Side-chain swaps in a minibinder against a Vibrio AAA family ATPase

The target was an AAA family ATPase from Vibrio, possibly just one domain of it.

Target sequence: MKIINYKELFVFDRVKKTGFLQDFISGINIISGRNTSGKSTLIQSLLYVFGINDEKENLEDIITDFTVFSLRFEIENNGVKSEYTIIRESDNVYVKSPNGRVDSFRGVSSNISIEHTKLKVFVSELFGFSLYLEHRAAG

Starting binder sequence: MPELFEIEVNVGNDKATVQVLYDEDGRIVAVLMKHKGEPSYFAPLVGKKMSLKEVKEYLEKKVNQ

Predicted complex (target, then binder):
């Protein structure tokens, strides 16, 4: 019975010195009305910060080595809300848990790295199920 | 241990929220500022070993010029 509520996404390109801040409203998210054809950029940013490195369907125009992502989200479990912050800087991901502990995962741009696997496991356990459909035929 | 702190920085008579991320060696990885819904990033601080007090003082000088 976990509910994931996204709160705030920071995206900033350190070289172009441009970025955006997206606030998420509980209940209805009105992104579809203003950005339906560009909705994949926001969705891809959310996936990317969690370590999902989509292949050729990604929007590589926005995701560069110089882009920094910071997502604040909360997990609600039986009415108890716990706030997390996840930051992706280049090839590295950092997750701050409610107790203040920060876990780091380095080298996550390689889908076959041990660190990427550790991040996938961490996120799956945090959400309470696998979002990645980890069942590959024959491992 | 990496550390992520959230601090407040004065911008004129207003306040901005700043996230400061440190790596395991105590070096700054990211400095992200939000002020009135606008994001900012402070790349010159990346890689430096600065305390939160030093970061706050630097940022307040920078944004209040």
């Amino acid at each position: 019975m976990k509910i994931i509520n996204y709160k705030e996404l920071f995206v900033f390109d350190r070289v172009k010195k441009t970025g955006f801040l997206q606030d998420f409203i509980s209940g209805i998210n009105i992104i579809s009305g203003r950005n339906t054809s560009g909705k994949s950029t926001l969705i891809q940013s959310l996936l990317y910060v969690f370590g999902i490195n989509d292949e050729k369907e990604n929007l590589e125009d926005i995701i560069t080595d110089f882009t920094v992502f910071s997502l604040r989200f909360e997990i609600e479990n039986n009415g108890v809300k716990s706030e997390y912050t996840i930051i992706r800087e280049s090839d590295n991901v950092y997750v701050k848990s409610p107790n203040g502990r920060v876990d780091s995962f380095r080298g996550v741009s390689s889908n076959i790295s041990i660190e990427h696997t550790k991040l996938k496991v961490f996120v799956s356990e945090l959400f309470g199920f696998s979002l990645y459909l980890e069942h590959r035929a024959a491992g | 241990m990496p550390e992520l702190f959230e601090i407040e920085v004065n911008v004129g008579n207003d306040k901005a929220t700043v996230q400061v991320l440190y790596d395991e060696d105590g070096r700054i990885v990211a400095v992200l500022m939000k002020h009135k819904g606008e994001p900012s990033y402070f790349a010159p601080l990346v890689g430096k070993k600065m305390s939160l007090k030093e970061v706050k003082e630097y940022l307040e000088k920078k944004v209040n010029q």

None of these binders was made or tested; structures and binding effects alike are predictions.

The first mutant made two changes to the binder: phenylalanine in place of Leu4 and tryptophan in place of Asp23. The predicted outcome was a large decline. Leu4 had packed against the target's Thr85, Ile87 and Lys96, with a backbone hydrogen bond to Lys96, while Asp23 only grazed its Arg106. The mutant had no reliable docked position, and either ring could have been responsible.

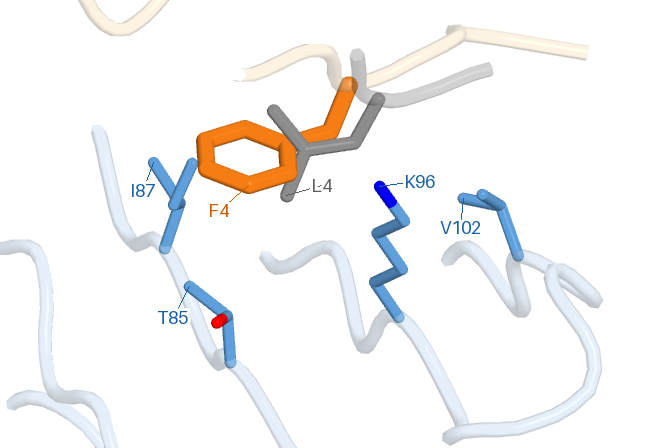
Phenylalanine replacing Leu4 near Thr85, Ile87 and Lys96, with the old side chain gray, the new one orange and target residues blue. Each close-up shows one of several predicted models, with close polar atoms joined by dashes; the text counts only contacts that most of the models share.

When it came to alanine in place of Pro2 plus glutamate in place of Leu32, predicted binding got much worse. Pro2 had rested on the target's Tyr94 and Val102, and Leu32 on its Phe10. No convincing complex emerged, perhaps because a charge suited Phe10 poorly, though the swaps were not separated.

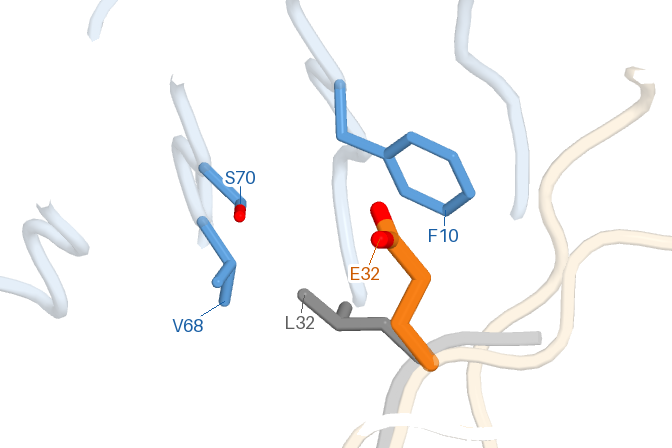
Glutamate replacing Leu32, overlaid on the earlier pose near Phe10, Val68 and Ser70.

With tyrosine in place of Asp23, the mutant fell far behind the working design in predicted binding. Its placement became uncertain, which the aspartate's marginal contact with target Arg106 hardly explained.

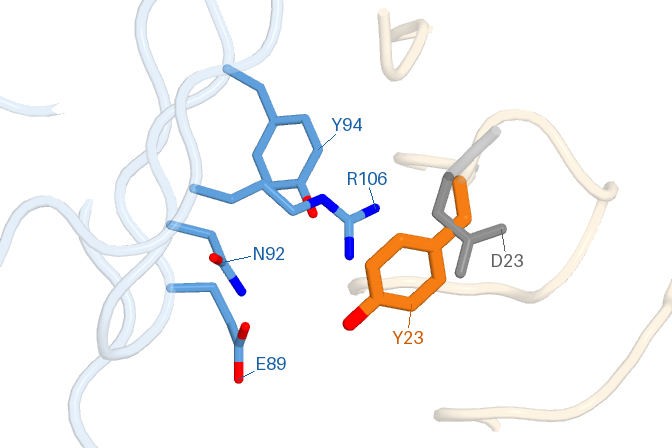
Tyrosine replacing Asp23, overlaid on the earlier pose near Glu89, Tyr94 and Arg106.

The next change was tryptophan in place of Tyr41, and the computed result was a steep decline. The tyrosine, on the binder's fourth strand, had lain against the target's Phe12, Arg14 and Val68. The mutant found no dependable fit, possibly because the larger ring lacked room.

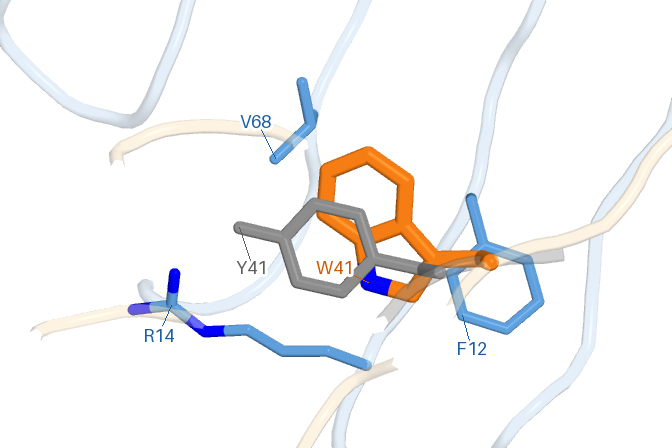
Tryptophan replacing Tyr41 near Phe12, Arg14 and Val68.

As for isoleucine in place of Leu4 with glutamate in place of Leu32, modelled binding got far weaker. Both leucines had supplied nonpolar packing, and the mutant could not be placed with confidence. The glutamate had appeared in an earlier loss, so isoleucine could not be judged alone.

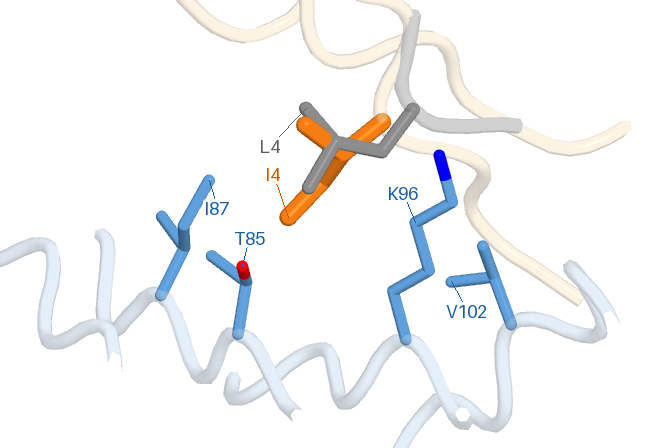
Isoleucine replacing Leu4, overlaid on the earlier pose near Thr85, Ile87 and Lys96.

Glutamine in place of Pro39 left the mutant well below the working design in predicted binding. The proline had packed against the target's Phe10 and Phe20. Glutamine kept Phe10 but traded Phe20 for target Leu21, and the binder's Met1 lost target Arg101. A flexible, polar side chain probably suited this aromatic patch less well.

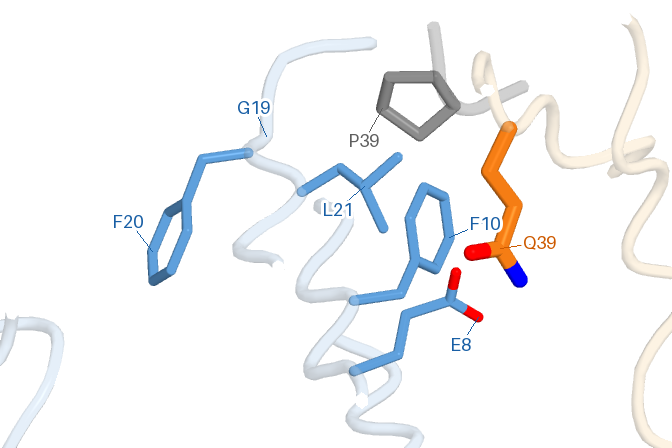
Glutamine replacing Pro39 near Phe10, Phe20 and Leu21.

Another mutant put lysine in place of Glu38, and the predicted outcome was an improvement. The glutamate had no lasting contact, and lysine merely brushed the target's Leu21, so direct contacts offered little explanation. This became the working design, in which neighboring Pro39 also reached the target's Phe12, Gly19 and Leu21.

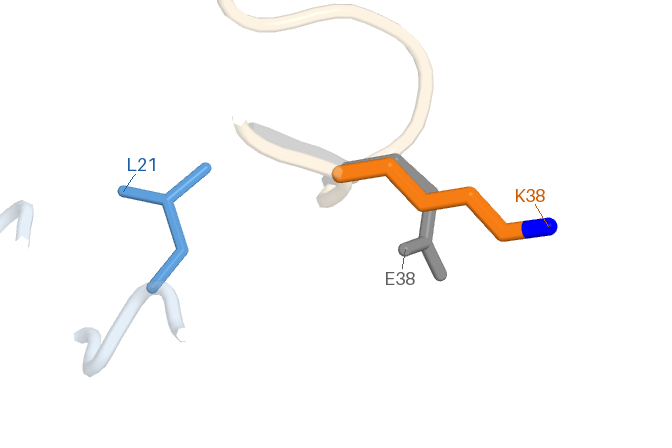
Lysine replacing Glu38 near the target's Leu21.

Turning to isoleucine in place of Pro2 and histidine in place of Glu24, computed binding got much worse. Pro2 had packed on the target's Tyr94 and Val102, and Glu24 had formed a salt bridge with its Arg106. No trustworthy pose remained, and altered packing, the missing charge or both could have been the cause.

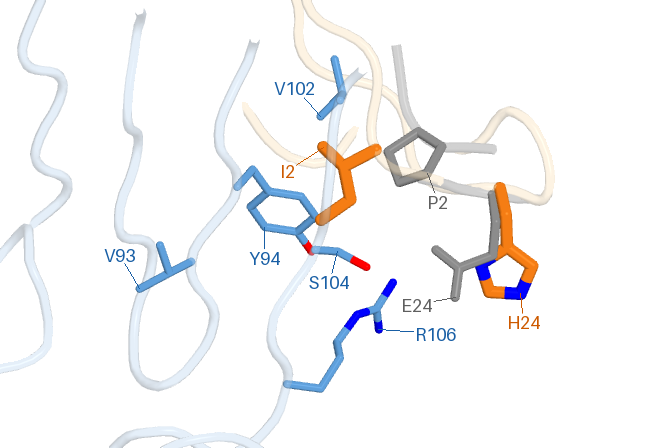
Isoleucine replacing Pro2 and histidine replacing Glu24, overlaid on the earlier pose near Tyr94, Val102 and Arg106.

With valine in place of Leu4, predicted binding badly trailed that of the working design. This swap alone left the docking uncertain. Valine is shorter and branches nearer the backbone, so it may not have reproduced leucine's fit against the target's Thr85, Ile87 and Lys96.

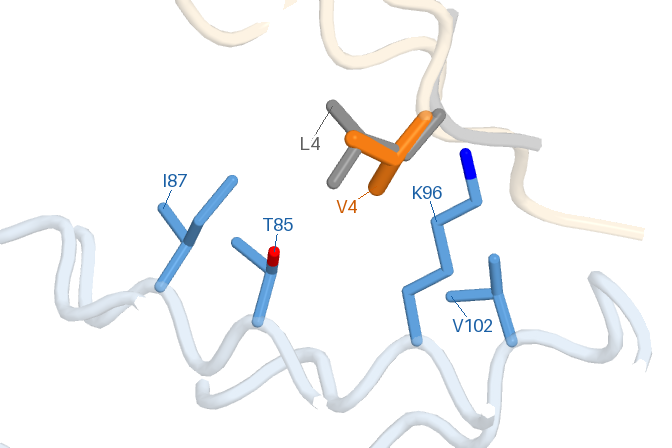
Valine replacing Leu4 near Thr85, Ile87 and Lys96.

The binder then received glutamine in place of Glu24, and the modelled outcome was a large decline. The salt bridge to target Arg106 dwindled to a glancing contact. Binder Val29 gained target Glu89, but Pro39 lost Phe12 and Gly19. Since glutamine is nearly glutamate's shape, the charge was probably what mattered.

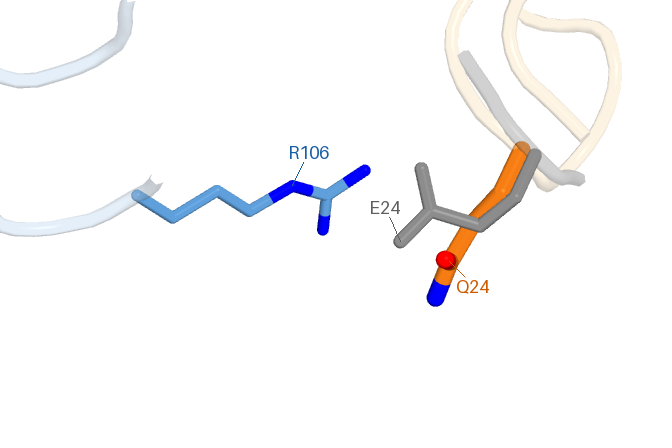
Glutamine replacing Glu24 near Arg106.

When it came to methionine in place of Pro39, predicted binding dropped sharply. Methionine kept the target's Phe10 and Leu21 but lost Phe12, Gly19 and Phe20. Binder Gln19 also lost its hydrogen bond to target Ser70, and Lys34 its packing on Leu21. New contacts from binder Val29 to Glu89 and Tyr41 to Phe10 evidently did not compensate.

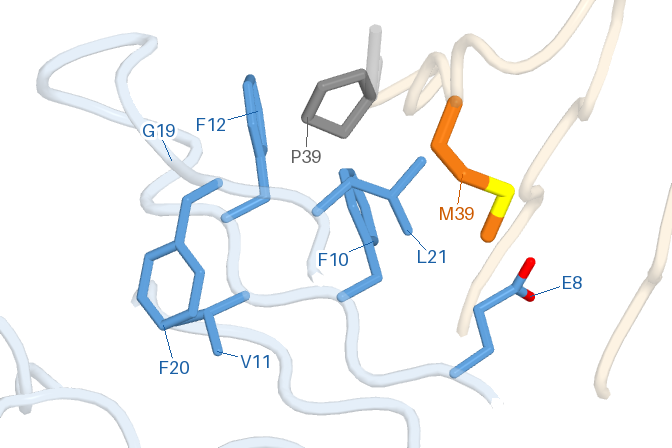
Methionine replacing Pro39 near Phe10, Phe12, Phe20 and Leu21.

With tryptophans in place of the binder's Leu21 and Gly37, the mutant roughly matched the working design in predicted binding. Trp21 kept leucine's partners, target Ile87 and Tyr94, and added Thr85, Ile86, Lys96 and Val102. Trp37 made no lasting contact, where glycine had grazed target Leu21. Binder Leu32 gained Ile87, but Leu4 lost it and Pro39 lost Phe12 and Gly19. Gains and losses may have cancelled, and neither swap was kept.

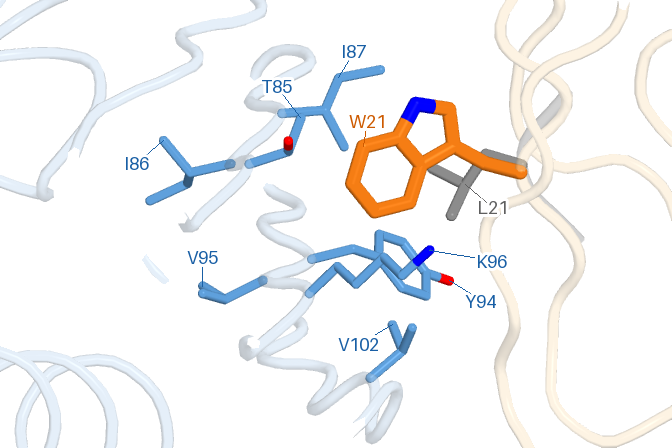
Tryptophan replacing the binder's Leu21 near Thr85, Ile87, Tyr94 and Val102.

The next pair was threonine in place of Pro39 and phenylalanine in place of Tyr41. The predicted outcome was a severe decline, with no credible complex. Both original residues had packed around the target's Phe12. Given the other Pro39 swaps, threonine alone might have accounted for it, so the value of tyrosine's hydroxyl stayed unknown.

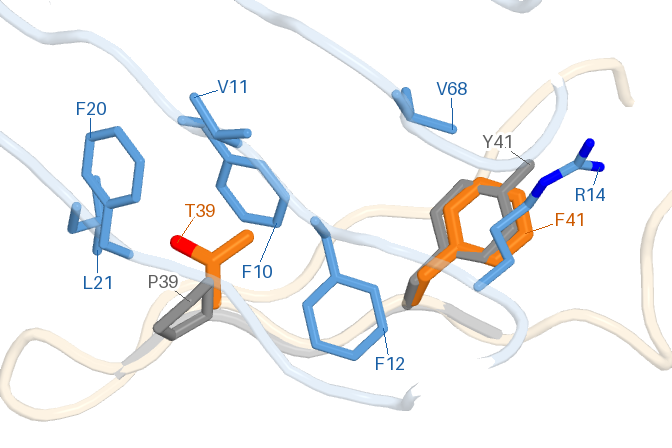
Threonine replacing Pro39 and phenylalanine replacing Tyr41, overlaid on the earlier pose near Phe10, Phe12 and Arg14.

As for methionine in place of Lys34, computed binding got far worse. The lysine had packed on the target's Glu8 and Leu21 and formed a salt bridge with Glu8, despite the like charge of nearby target Arg72. The neutral mutant had no settled position, suggesting that the attraction had outweighed the repulsion.

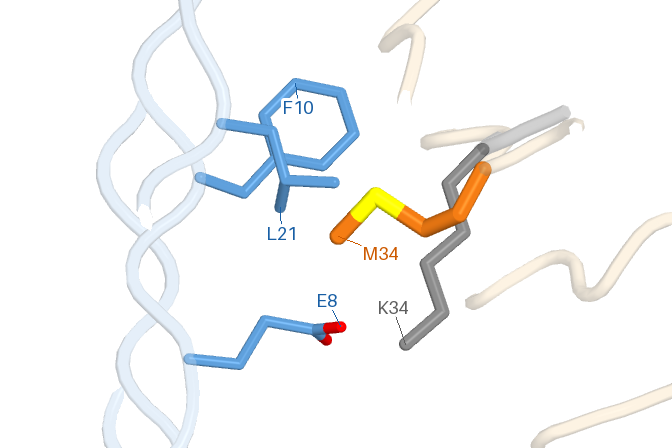
Methionine replacing Lys34 near Glu8, Phe10 and Leu21.

Leucine in place of Pro39 put the mutant far below the working design in predicted binding. It held only the target's Phe10 and Leu21, with the same gains and losses elsewhere as methionine at this position. Being nonpolar was apparently not enough; proline's compact ring or its restraint on the backbone probably mattered.

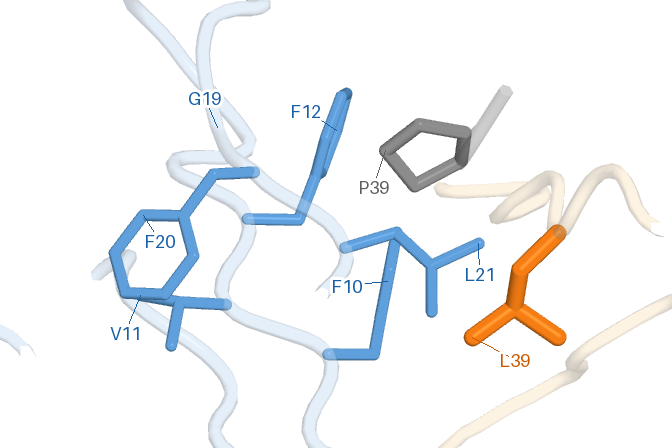
Leucine replacing Pro39 near Phe10, Phe12, Phe20 and Leu21.

Another mutant carried histidine in place of Leu32 and glutamate in place of Pro39. The modelled result was a large decline, without a reliable pose. Leu32, by then touching target Val68 too, had shared Phe10 with Pro39. Polar groups plausibly suited that greasy surface poorly, though neither swap was isolated.

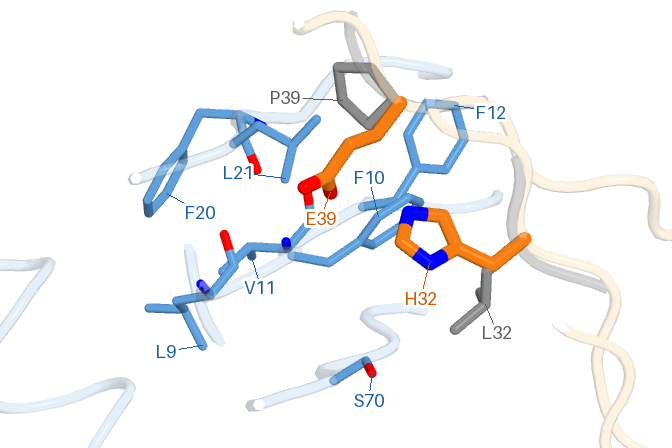
Histidine replacing Leu32 and glutamate replacing Pro39, overlaid on the earlier pose near Phe10, Phe12 and Phe20.

Now, with leucine in place of Val63, predicted binding got better, and this became the working design. Neither residue, in the binder's helix, made steady contact with the target, although binder Lys34 gained packing on target Phe10. Leucine favors helices more than valine does, so it may have helped indirectly by steadying the fold.

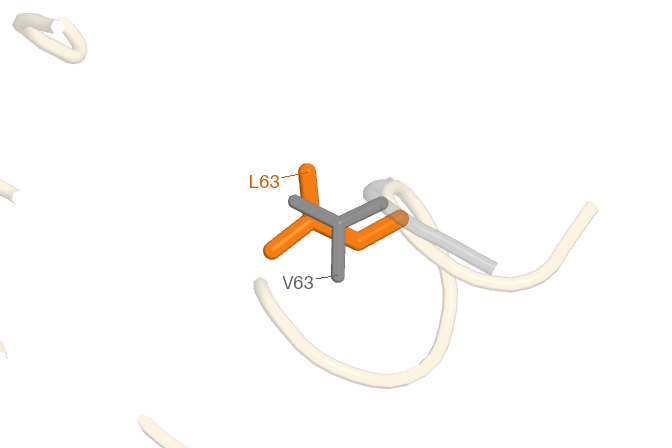
Leucine replacing Val63, with no target residue close enough to show.

With leucine in place of Lys36 and glutamate in place of Pro44, the mutant outperformed the working design in predicted binding, and both swaps were kept. Neither loop position held a lasting target contact before or after, so the gain was unexplained and could not be assigned to either swap.

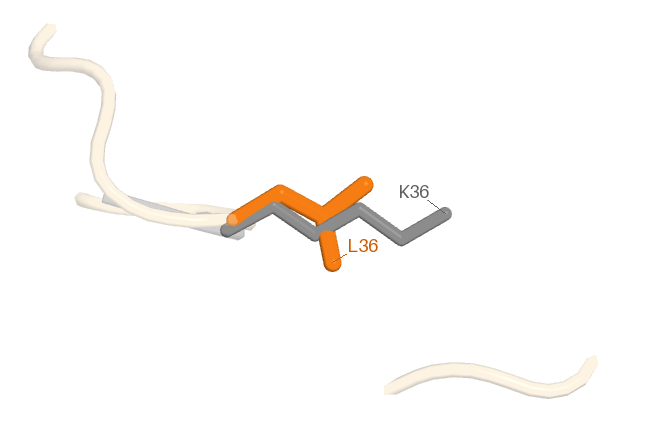
Leucine replacing Lys36, with no target residue close enough to show.

That mutant was the best overall, carrying Leu36, Lys38, Glu44 and Leu63. Its interface was confidently modelled, and its predicted binding was far better than the starting binder's.

Final binder sequence: MPELFEIEVNVGNDKATVQVLYDEDGRIVAVLMKHLGKPSYFAELVGKKMSLKEVKEYLEKKLNQ

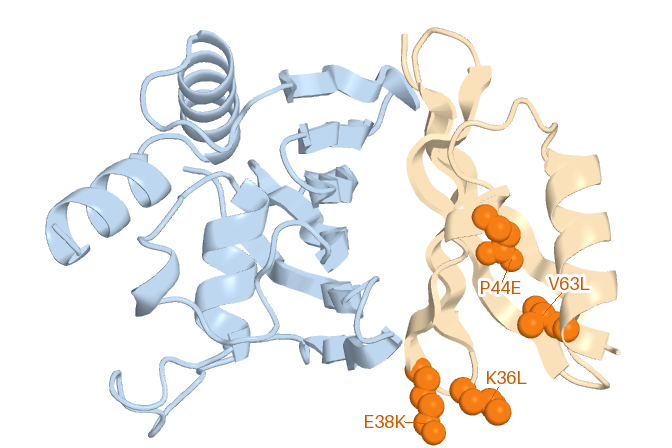
The whole final complex, with the target pale blue, the binder pale orange and the changed side chains as orange spheres.

For this target, the predictions favored closely fitted packing on its strands, supported by matched charges. Single swaps argued for keeping the binder's Leu4 against Thr85, Ile87 and Lys96, Pro39 against the patch around Phe10 and Phe20, and Tyr41 against Phe12, Arg14 and Val68. They also favored a negative charge at binder position 24 for target Arg106, a positive one at 34 for target Glu8, and aspartate over tyrosine at 23.

The binder's Pro2 and Leu21 near target Tyr94, and Leu32 on Phe10, supplied further nonpolar packing but were only changed in pairs. Its Met1 on Arg101, Val29 on Tyr94 and Gln19 hydrogen bond to Ser70 were never varied. The predictions argued against neutralizing either salt bridge, replacing Pro39, or trying valine at 4 or tryptophan at 41. Every predicted gain came from positions with little or no direct contact with the target.